Design review of a nanobody against a GpW family protein from Pseudomonadota

Target sequence: MATIDERIAALEDAIATGAKKVIFHSGGTRREVEYHSLKDVREALNDLRARKSGRSRTILAALD

Starting nanobody, numbered sequentially like the target: DVQLVESGGGLVQPGGSLRLSCAASGRTVSDLLTGWFRQAPGKAREFVVAITSNIRFGDAVSLEGRFTISRDNAKNTVYLQINSLRPEDTAVYYCASTDDYDDDGVFEPEDYDYWGQGTLVTVSS

Backbone model:
Amino acid sequence: MATIDERIAALEDAIATGAKKVIFHSGGTRREVEYHSLKDVREALNDLRARKSGRSRTILAALD
Amino acid sequence: DVQLVESGGGLVQPGGSLRLSCAASGRTVSDLLTGWFRQAPGKAREFVVAITSNIRFGDAVSLEGRFTISRDNAKNTVYLQINSLRPEDTAVYYCASTDDYDDDGVFEPEDYDYWGQGTLVTVSS
């Protein structure tokens, strides 16, 4: 299973290259995730970053 | 509860195409992760492809042109288009869905709560 850090790095790379398709390992197999848009890639990245910190969702809502 | 009914399986020649349908009821498919698995005789059930409202999931081989997933929200139906059929594609194809998923927890059968009964695709050799 890909770690949260590996998932974040893959999404960051996709944004940097303008790609909507992300490849990572899951269960020993190369897996492919294709987002509809770069906006969706950014949303996925933001969600993973919030989950990694454990408290970021509350902080992000408060900064609104 | 979600109910899933597959259709469209059958006997085809190598090089042919089929479109499988997965008609859902009980929930709107735009709110679900819906995927296709297949099981050849004597093999484990394997992931083929899945779709949400904005994400498609696959492995690097299956997404390279033969297996295309799509969704028709008006008919509450998910489709699997299989092109360039080969004898090794012979299997029972299952539709599965769940409303409780993580982006990296979609590739295993245990990630899905609801299952159809399957539709047989036979590719003659």

All structures and binding changes here came from computational prediction, and none was measured.

Mutant 1. Taken as a set, Ile55Phe + Asp59Glu + Asp103Asn appeared to disfavor predicted binding. The changes enlarged two side chains in the binder's CDR2 loop and removed a charge from CDR3. Neither this mutant nor the starting design was placed reliably on the target, so no contact explained the loss. The starting design remained the template, the best design so far.

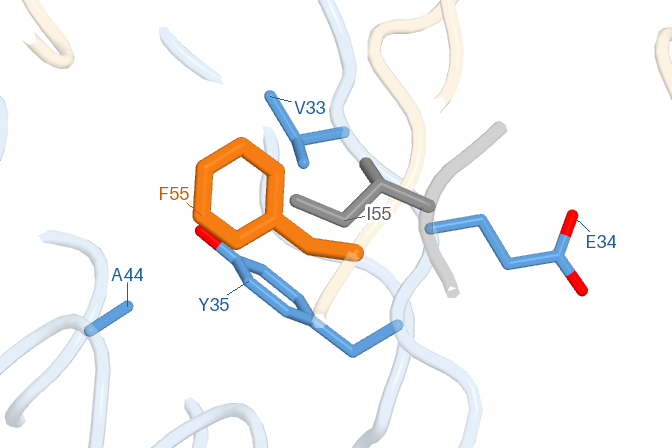
Ile55Phe near target Val33, Glu34, Tyr35 and Ala44, with the old side chain gray, the new one orange and target residues blue. These views use one predicted model apiece and draw its polar contacts as dashes; the discussion ignores those that don't recur across predictions.

Mutant 2. With Gly58Ser, binding was expected to stay about level with the template. Serine added a small hydroxyl-bearing side chain to CDR2, but the binding mode remained uncertain and the change was not kept.

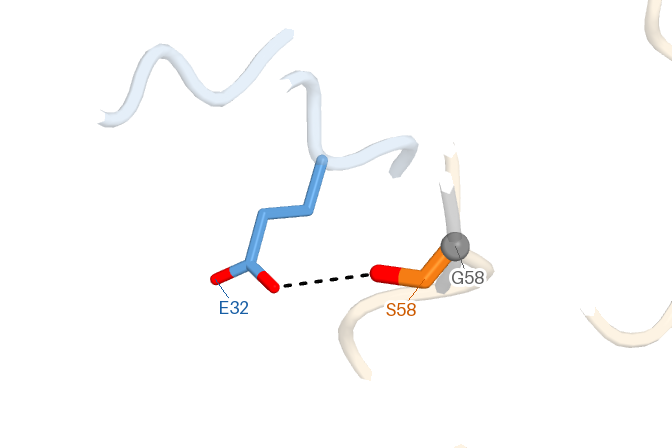
Gly58Ser near target Glu32.

Mutant 3. Asp59Tyr, placed in the template, seemed unfavorable to predicted binding. Exchanging a CDR2 acid for a large aromatic ring produced no dependable interface from which to read a cause. The aspartate stayed.

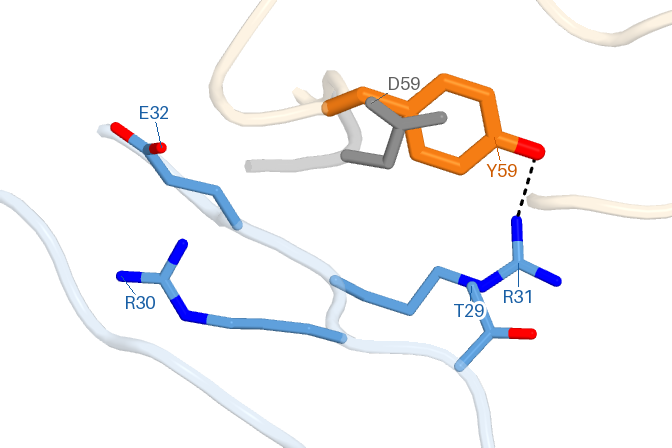
Asp59Tyr near target Thr29, Arg30, Arg31 and Glu32.

Mutant 4. After Phe107Val, the predicted affinity was lower, and the change was dropped. Valine offered less hydrophobic surface in CDR3 than the ring it replaced, although without a settled pose that could not be tied to a lost contact.

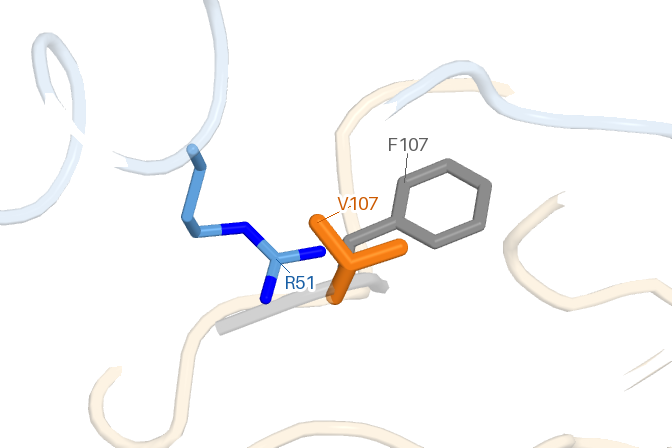
Phe107Val near target Arg51, with the old binder overlaid on the new pose.

Mutant 5. Together, Asn54Pro + Arg56Ser + Gly58Asp appeared to weaken modelled binding. They made CDR2 more negative, and proline removed a backbone hydrogen-bond donor. The complex was still unresolved, so the cause was unclear, and the template stood.

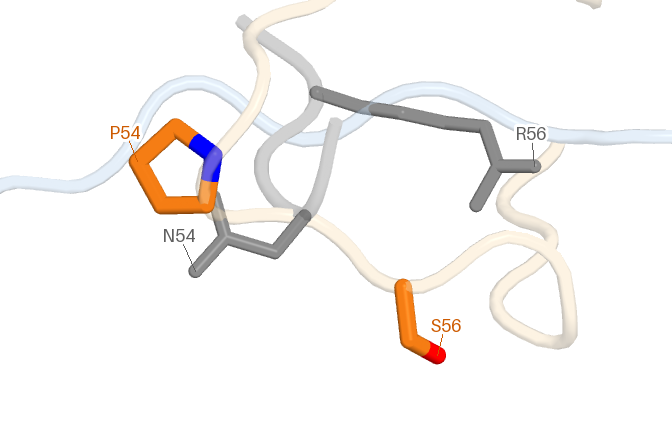
Asn54Pro + Arg56Ser, with the old binder overlaid on the new pose and no target residue close enough to draw.

Mutant 6. Once Asp102Thr was introduced, binding was expected to remain roughly unchanged. The CDR3 acid became a neutral, branched side chain, but neither version had trustworthy contacts to compare. Asp102 was retained.

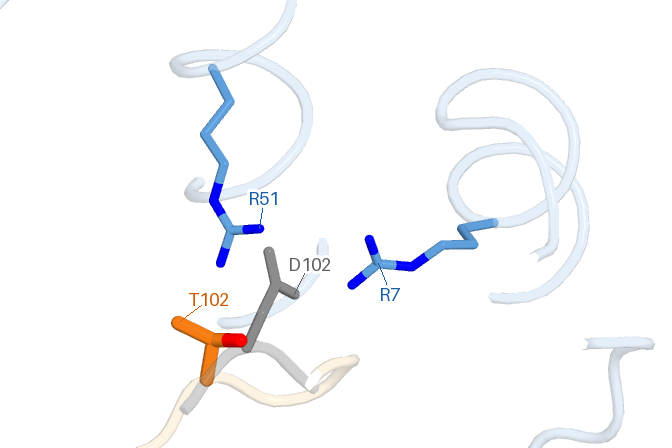
Asp102Thr near target Arg7 and Arg51.

Mutant 7. Arg56Ser + Gly58Asp + Asp59Glu seemed detrimental to predicted binding and was discarded. As in mutant 5, CDR2 lost a positive charge and gained a negative one. The shared changes may have mattered, but neither mutant separated them or docked convincingly.

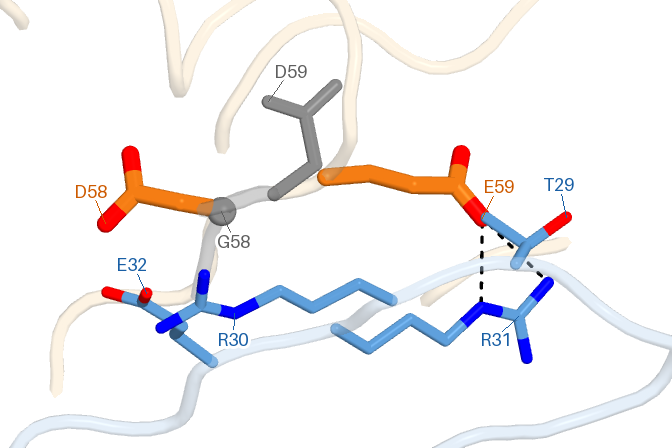
Gly58Asp + Asp59Glu near target Thr29, Arg30, Arg31 and Glu32.

Mutant 8. After Gly58Trp + Asp59Gln + Phe107Gln, the computed affinity fell. CDR2 gained bulk and lost a charge, while CDR3 traded a ring for a polar amide. No clear pose emerged to account for the result, and the starting design remained the template.

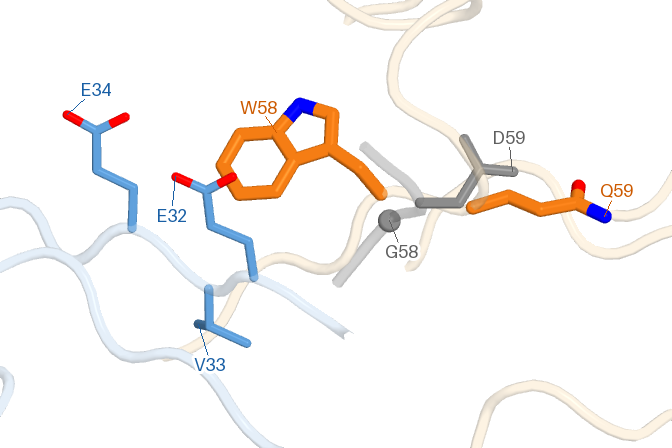
Gly58Trp + Asp59Gln near target Glu32, Val33 and Glu34, with the old binder overlaid on the new pose.

Mutant 9. Taken together, Ile55Ala + Gly58Asp + Asp103Phe appeared to favor predicted binding, and this mutant became the template. A well-defined interface replaced the uncertain one. In CDR2, binder Ala55 rested against target Tyr35, and binder Asp58 made a backbone-to-backbone hydrogen bond with target Glu32, both on a target strand. In CDR3, Phe103 packed against the target's helical Arg7 and strand residues Phe24 and Val33. A ring plausibly suited that largely nonpolar patch better than a carboxylate, which is costly to bury. The gain nevertheless belonged to the set, and Gly58Asp had also been present in two poorer mutants.

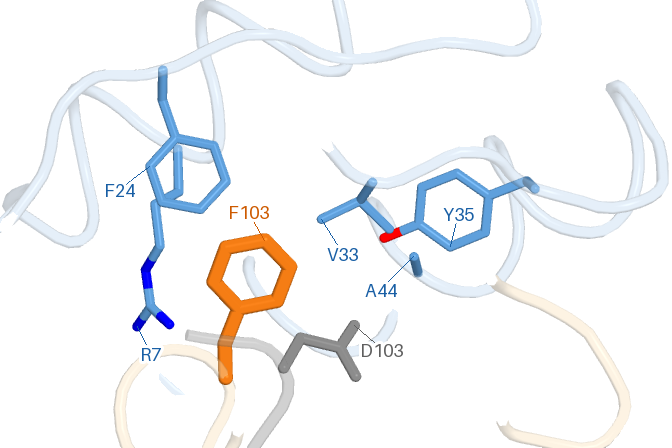
Asp103Phe near target Arg7, Phe24, Val33, Tyr35 and Ala44.

Mutant 10. With Arg56Tyr + Phe103Leu + Phe107Arg, binding was expected to decrease sharply, and the mutant was rejected. In the template, binder Arg56 had paired its backbone with target Glu34, Phe103 had covered the patch just described, and Phe107 had lain against target Phe24 and Arg31. The mutant no longer held a reliable pose. Removing both CDR3 rings may have cost packing around target Phe24, and the new arginine may have been repelled by target Arg31, but these effects were not separated.

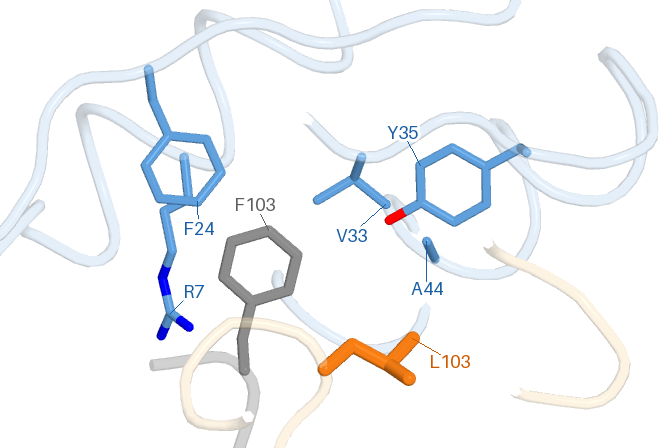
Phe103Leu near target Arg7, Phe24, Val33, Tyr35 and Ala44, with the mutant overlaid on the earlier design's pose.

Mutant 11. Asn54Tyr + Ala55Ser + Asp59Asn seemed strongly unfavorable to modelled binding and was not kept. Binder Asn54 had bonded backbone to backbone with target His36 and packed against target Asp40. Binder Ala55 had met target Tyr35, while binder Asp59 had only grazed target Arg30 and Arg31. The pose became uncertain after these CDR2 changes. Crowding at 54, added polarity at 55 or the loss of an acid near two arginines could each have contributed.

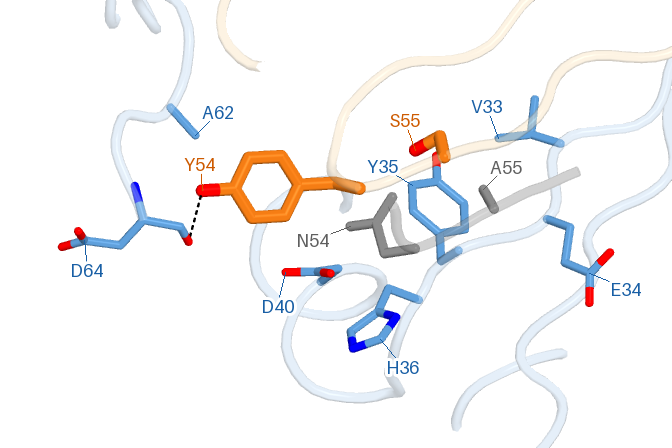
Asn54Tyr + Ala55Ser near target Val33, Glu34, Tyr35, His36 and Asp40.

Mutant 12. After Asp58Glu, the predicted affinity was lower and the pose was no longer dependable, so Asp58 stayed. Its hydrogen bond to target Glu32 had used backbone atoms that glutamate also has, so that contact did not explain the loss. Possibly the longer side chain brought its charge closer to that of Glu32.

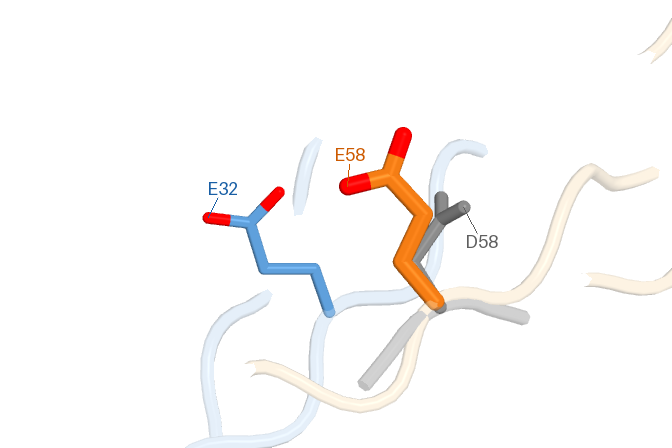
Asp58Glu near target Glu32.

Mutant 13. As a group, Ala55Asp + Asp104Trp + Phe107Trp appeared to disfavor predicted binding heavily, leaving the template unchanged. Binder Asp104 had only brushed target Met1, Ala2, Arg7 and Ser26, whereas binder Ala55 and Phe107 had made real packing contacts. No convincing pose survived. A charge against target Tyr35 may have been costly, or the two tryptophans may have crowded CDR3.

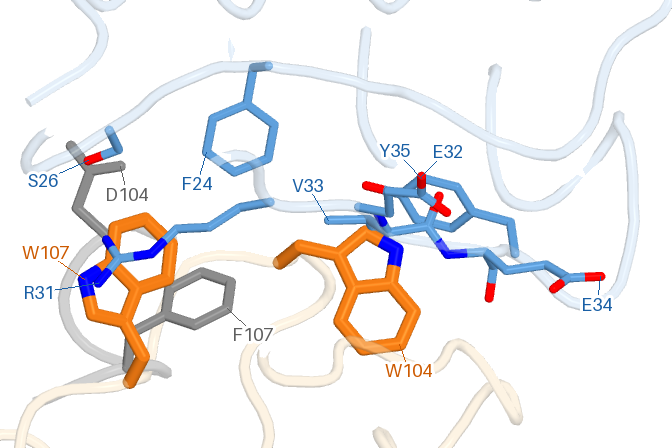
Asp104Trp + Phe107Trp near target Phe24, Ser26 and Arg31 through Tyr35, with the mutant overlaid on the earlier design's pose.

Mutant 14. Once Thr34Ile + Ala55Ile + Asp58Ser was introduced, binding was expected to stay about level, and the template was retained. Binder position 34, in CDR1, made no consistent target contact with either side chain. Binder Ile55 packed on target Tyr35 as alanine had, and Ser58 kept the backbone bond to target Glu32 while adding another hydrogen bond to it. Binder Asn54 gained a hydrogen bond to target Asp40, but Phe107 lost its packing on target Phe24. These shifts may have offset one another, and the pose evidently did not strictly require Ala55 or Asp58.

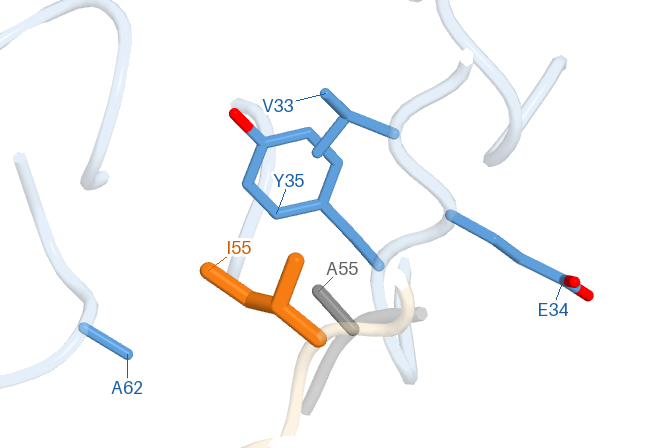
Ala55Ile near target Val33, Glu34, Tyr35 and Ala62.

Mutant 15. Ser53Pro + Thr98Pro + Asp104Phe seemed favorable to predicted binding and was adopted as the template. Binder positions 53 in CDR2 and 98 in CDR3 had no persistent target contact before or after, although the prolines may have stiffened their loops. Where Asp104 had made only glancing contact, Phe104 packed against target Arg7, Leu11, Val22, Phe24 and Val33, a mostly hydrophobic surface formed by helix and strands. Binder Phe103 gave up Arg7, Phe24 and Val33 and met target Ala44 instead. Framework residue Ala60 also gained a backbone-to-backbone bond with target Arg30. The new ring offered a plausible explanation, but its effect was not isolated from the prolines.

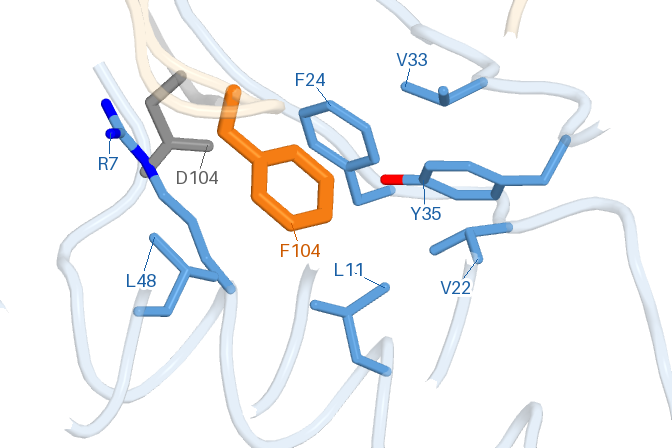
Asp104Phe near target Arg7, Leu11, Val22, Phe24, Val33, Tyr35 and Leu48, with the old binder overlaid on the new pose.

Mutant 16. After Gly105Thr, the predicted affinity was much higher, and the change was kept. Like the glycine, this CDR3 threonine only skimmed target Arg7, so its own contact did not explain the gain. Its neighbors rearranged, however. Binder Phe103 left target Ala44 to pack on Arg7, Leu11 and Phe24, and binder Asp102 lost a packing contact with target Arg51. Replacing flexible glycine with a beta-branched residue may have favored a loop shape that seated the rings better.

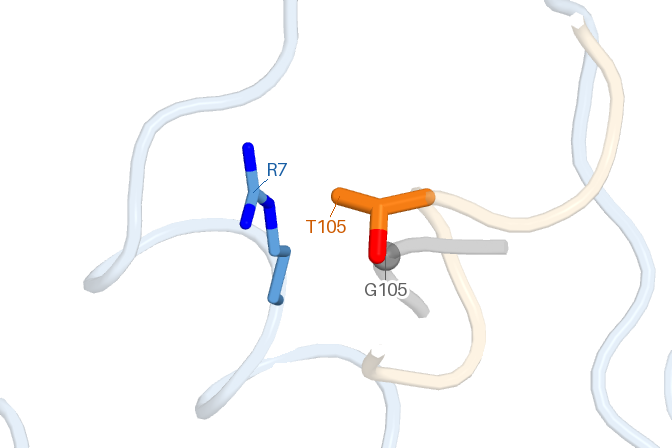
Gly105Thr near target Arg7.

Mutant 16 was the best design overall, with a confidently modelled interface and far better predicted binding than the start. It carried Ser53Pro + Ile55Ala + Gly58Asp + Thr98Pro + Asp103Phe + Asp104Phe + Gly105Thr.

Final sequence: DVQLVESGGGLVQPGGSLRLSCAASGRTVSDLLTGWFRQAPGKAREFVVAITPNARFDDAVSLEGRFTISRDNAKNTVYLQINSLRPEDTAVYYCASPDDYDFFTVFEPEDYDYWGQGTLVTVSS

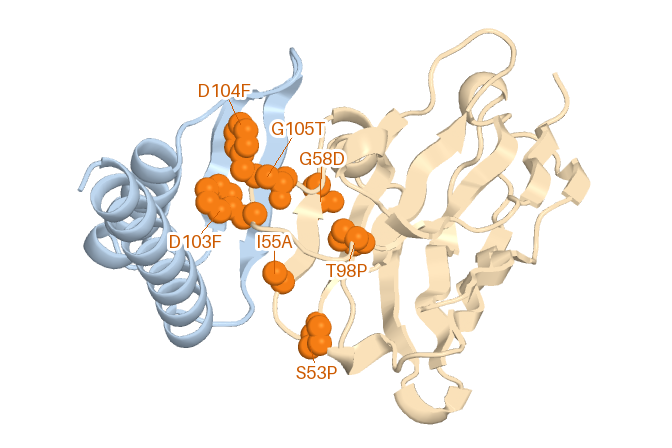
The final complex, with the target pale blue, the binder pale orange and side chains that differ from the start shown as orange spheres.

The predictions favored a binder that paired with the target's exposed strand. Binder Asn54, Arg56, Asp58 and Ala60 bonded backbone to backbone with target His36, Glu34, Glu32 and Arg30, respectively, as in an antiparallel sheet. Nonpolar side chains supported this pairing, with Ala55 on target Tyr35, Phe57 on Val33, and Leu63 on Arg30 and Glu32. Alanine or isoleucine fitted at 55, and the short aspartate or serine at 58.

They also favored aromatic rings in CDR3 around target Phe24, which binder Phe103, Phe104 and Phe107 all contacted. Phe103 further covered target Arg7, Leu11, Val33 and Leu48, Phe104 ended against Met1, Ala2, Arg7 and Ser26, and Phe107 met Arg31. Acids bordered this patch, with salt bridges from binder Asp100 to target Arg51, Asp102 to Arg7 and Arg51, and Glu108 to Arg31, while binder Tyr101 added a backbone hydrogen bond to Arg51. These charge pairs were not tested in the final pose. Threonine in place of glycine at 105 was the one predicted gain traced to a single change.

The predictions argued against glutamate at binder position 58 and, in the starting design, against tyrosine at 59 or valine at 107. Bulk or proline at 54, polar side chains at 55, loss of Arg56, leucine at 103, tryptophan at 104 and other replacements of Phe107 fared poorly only in combinations, so those remained weaker warnings.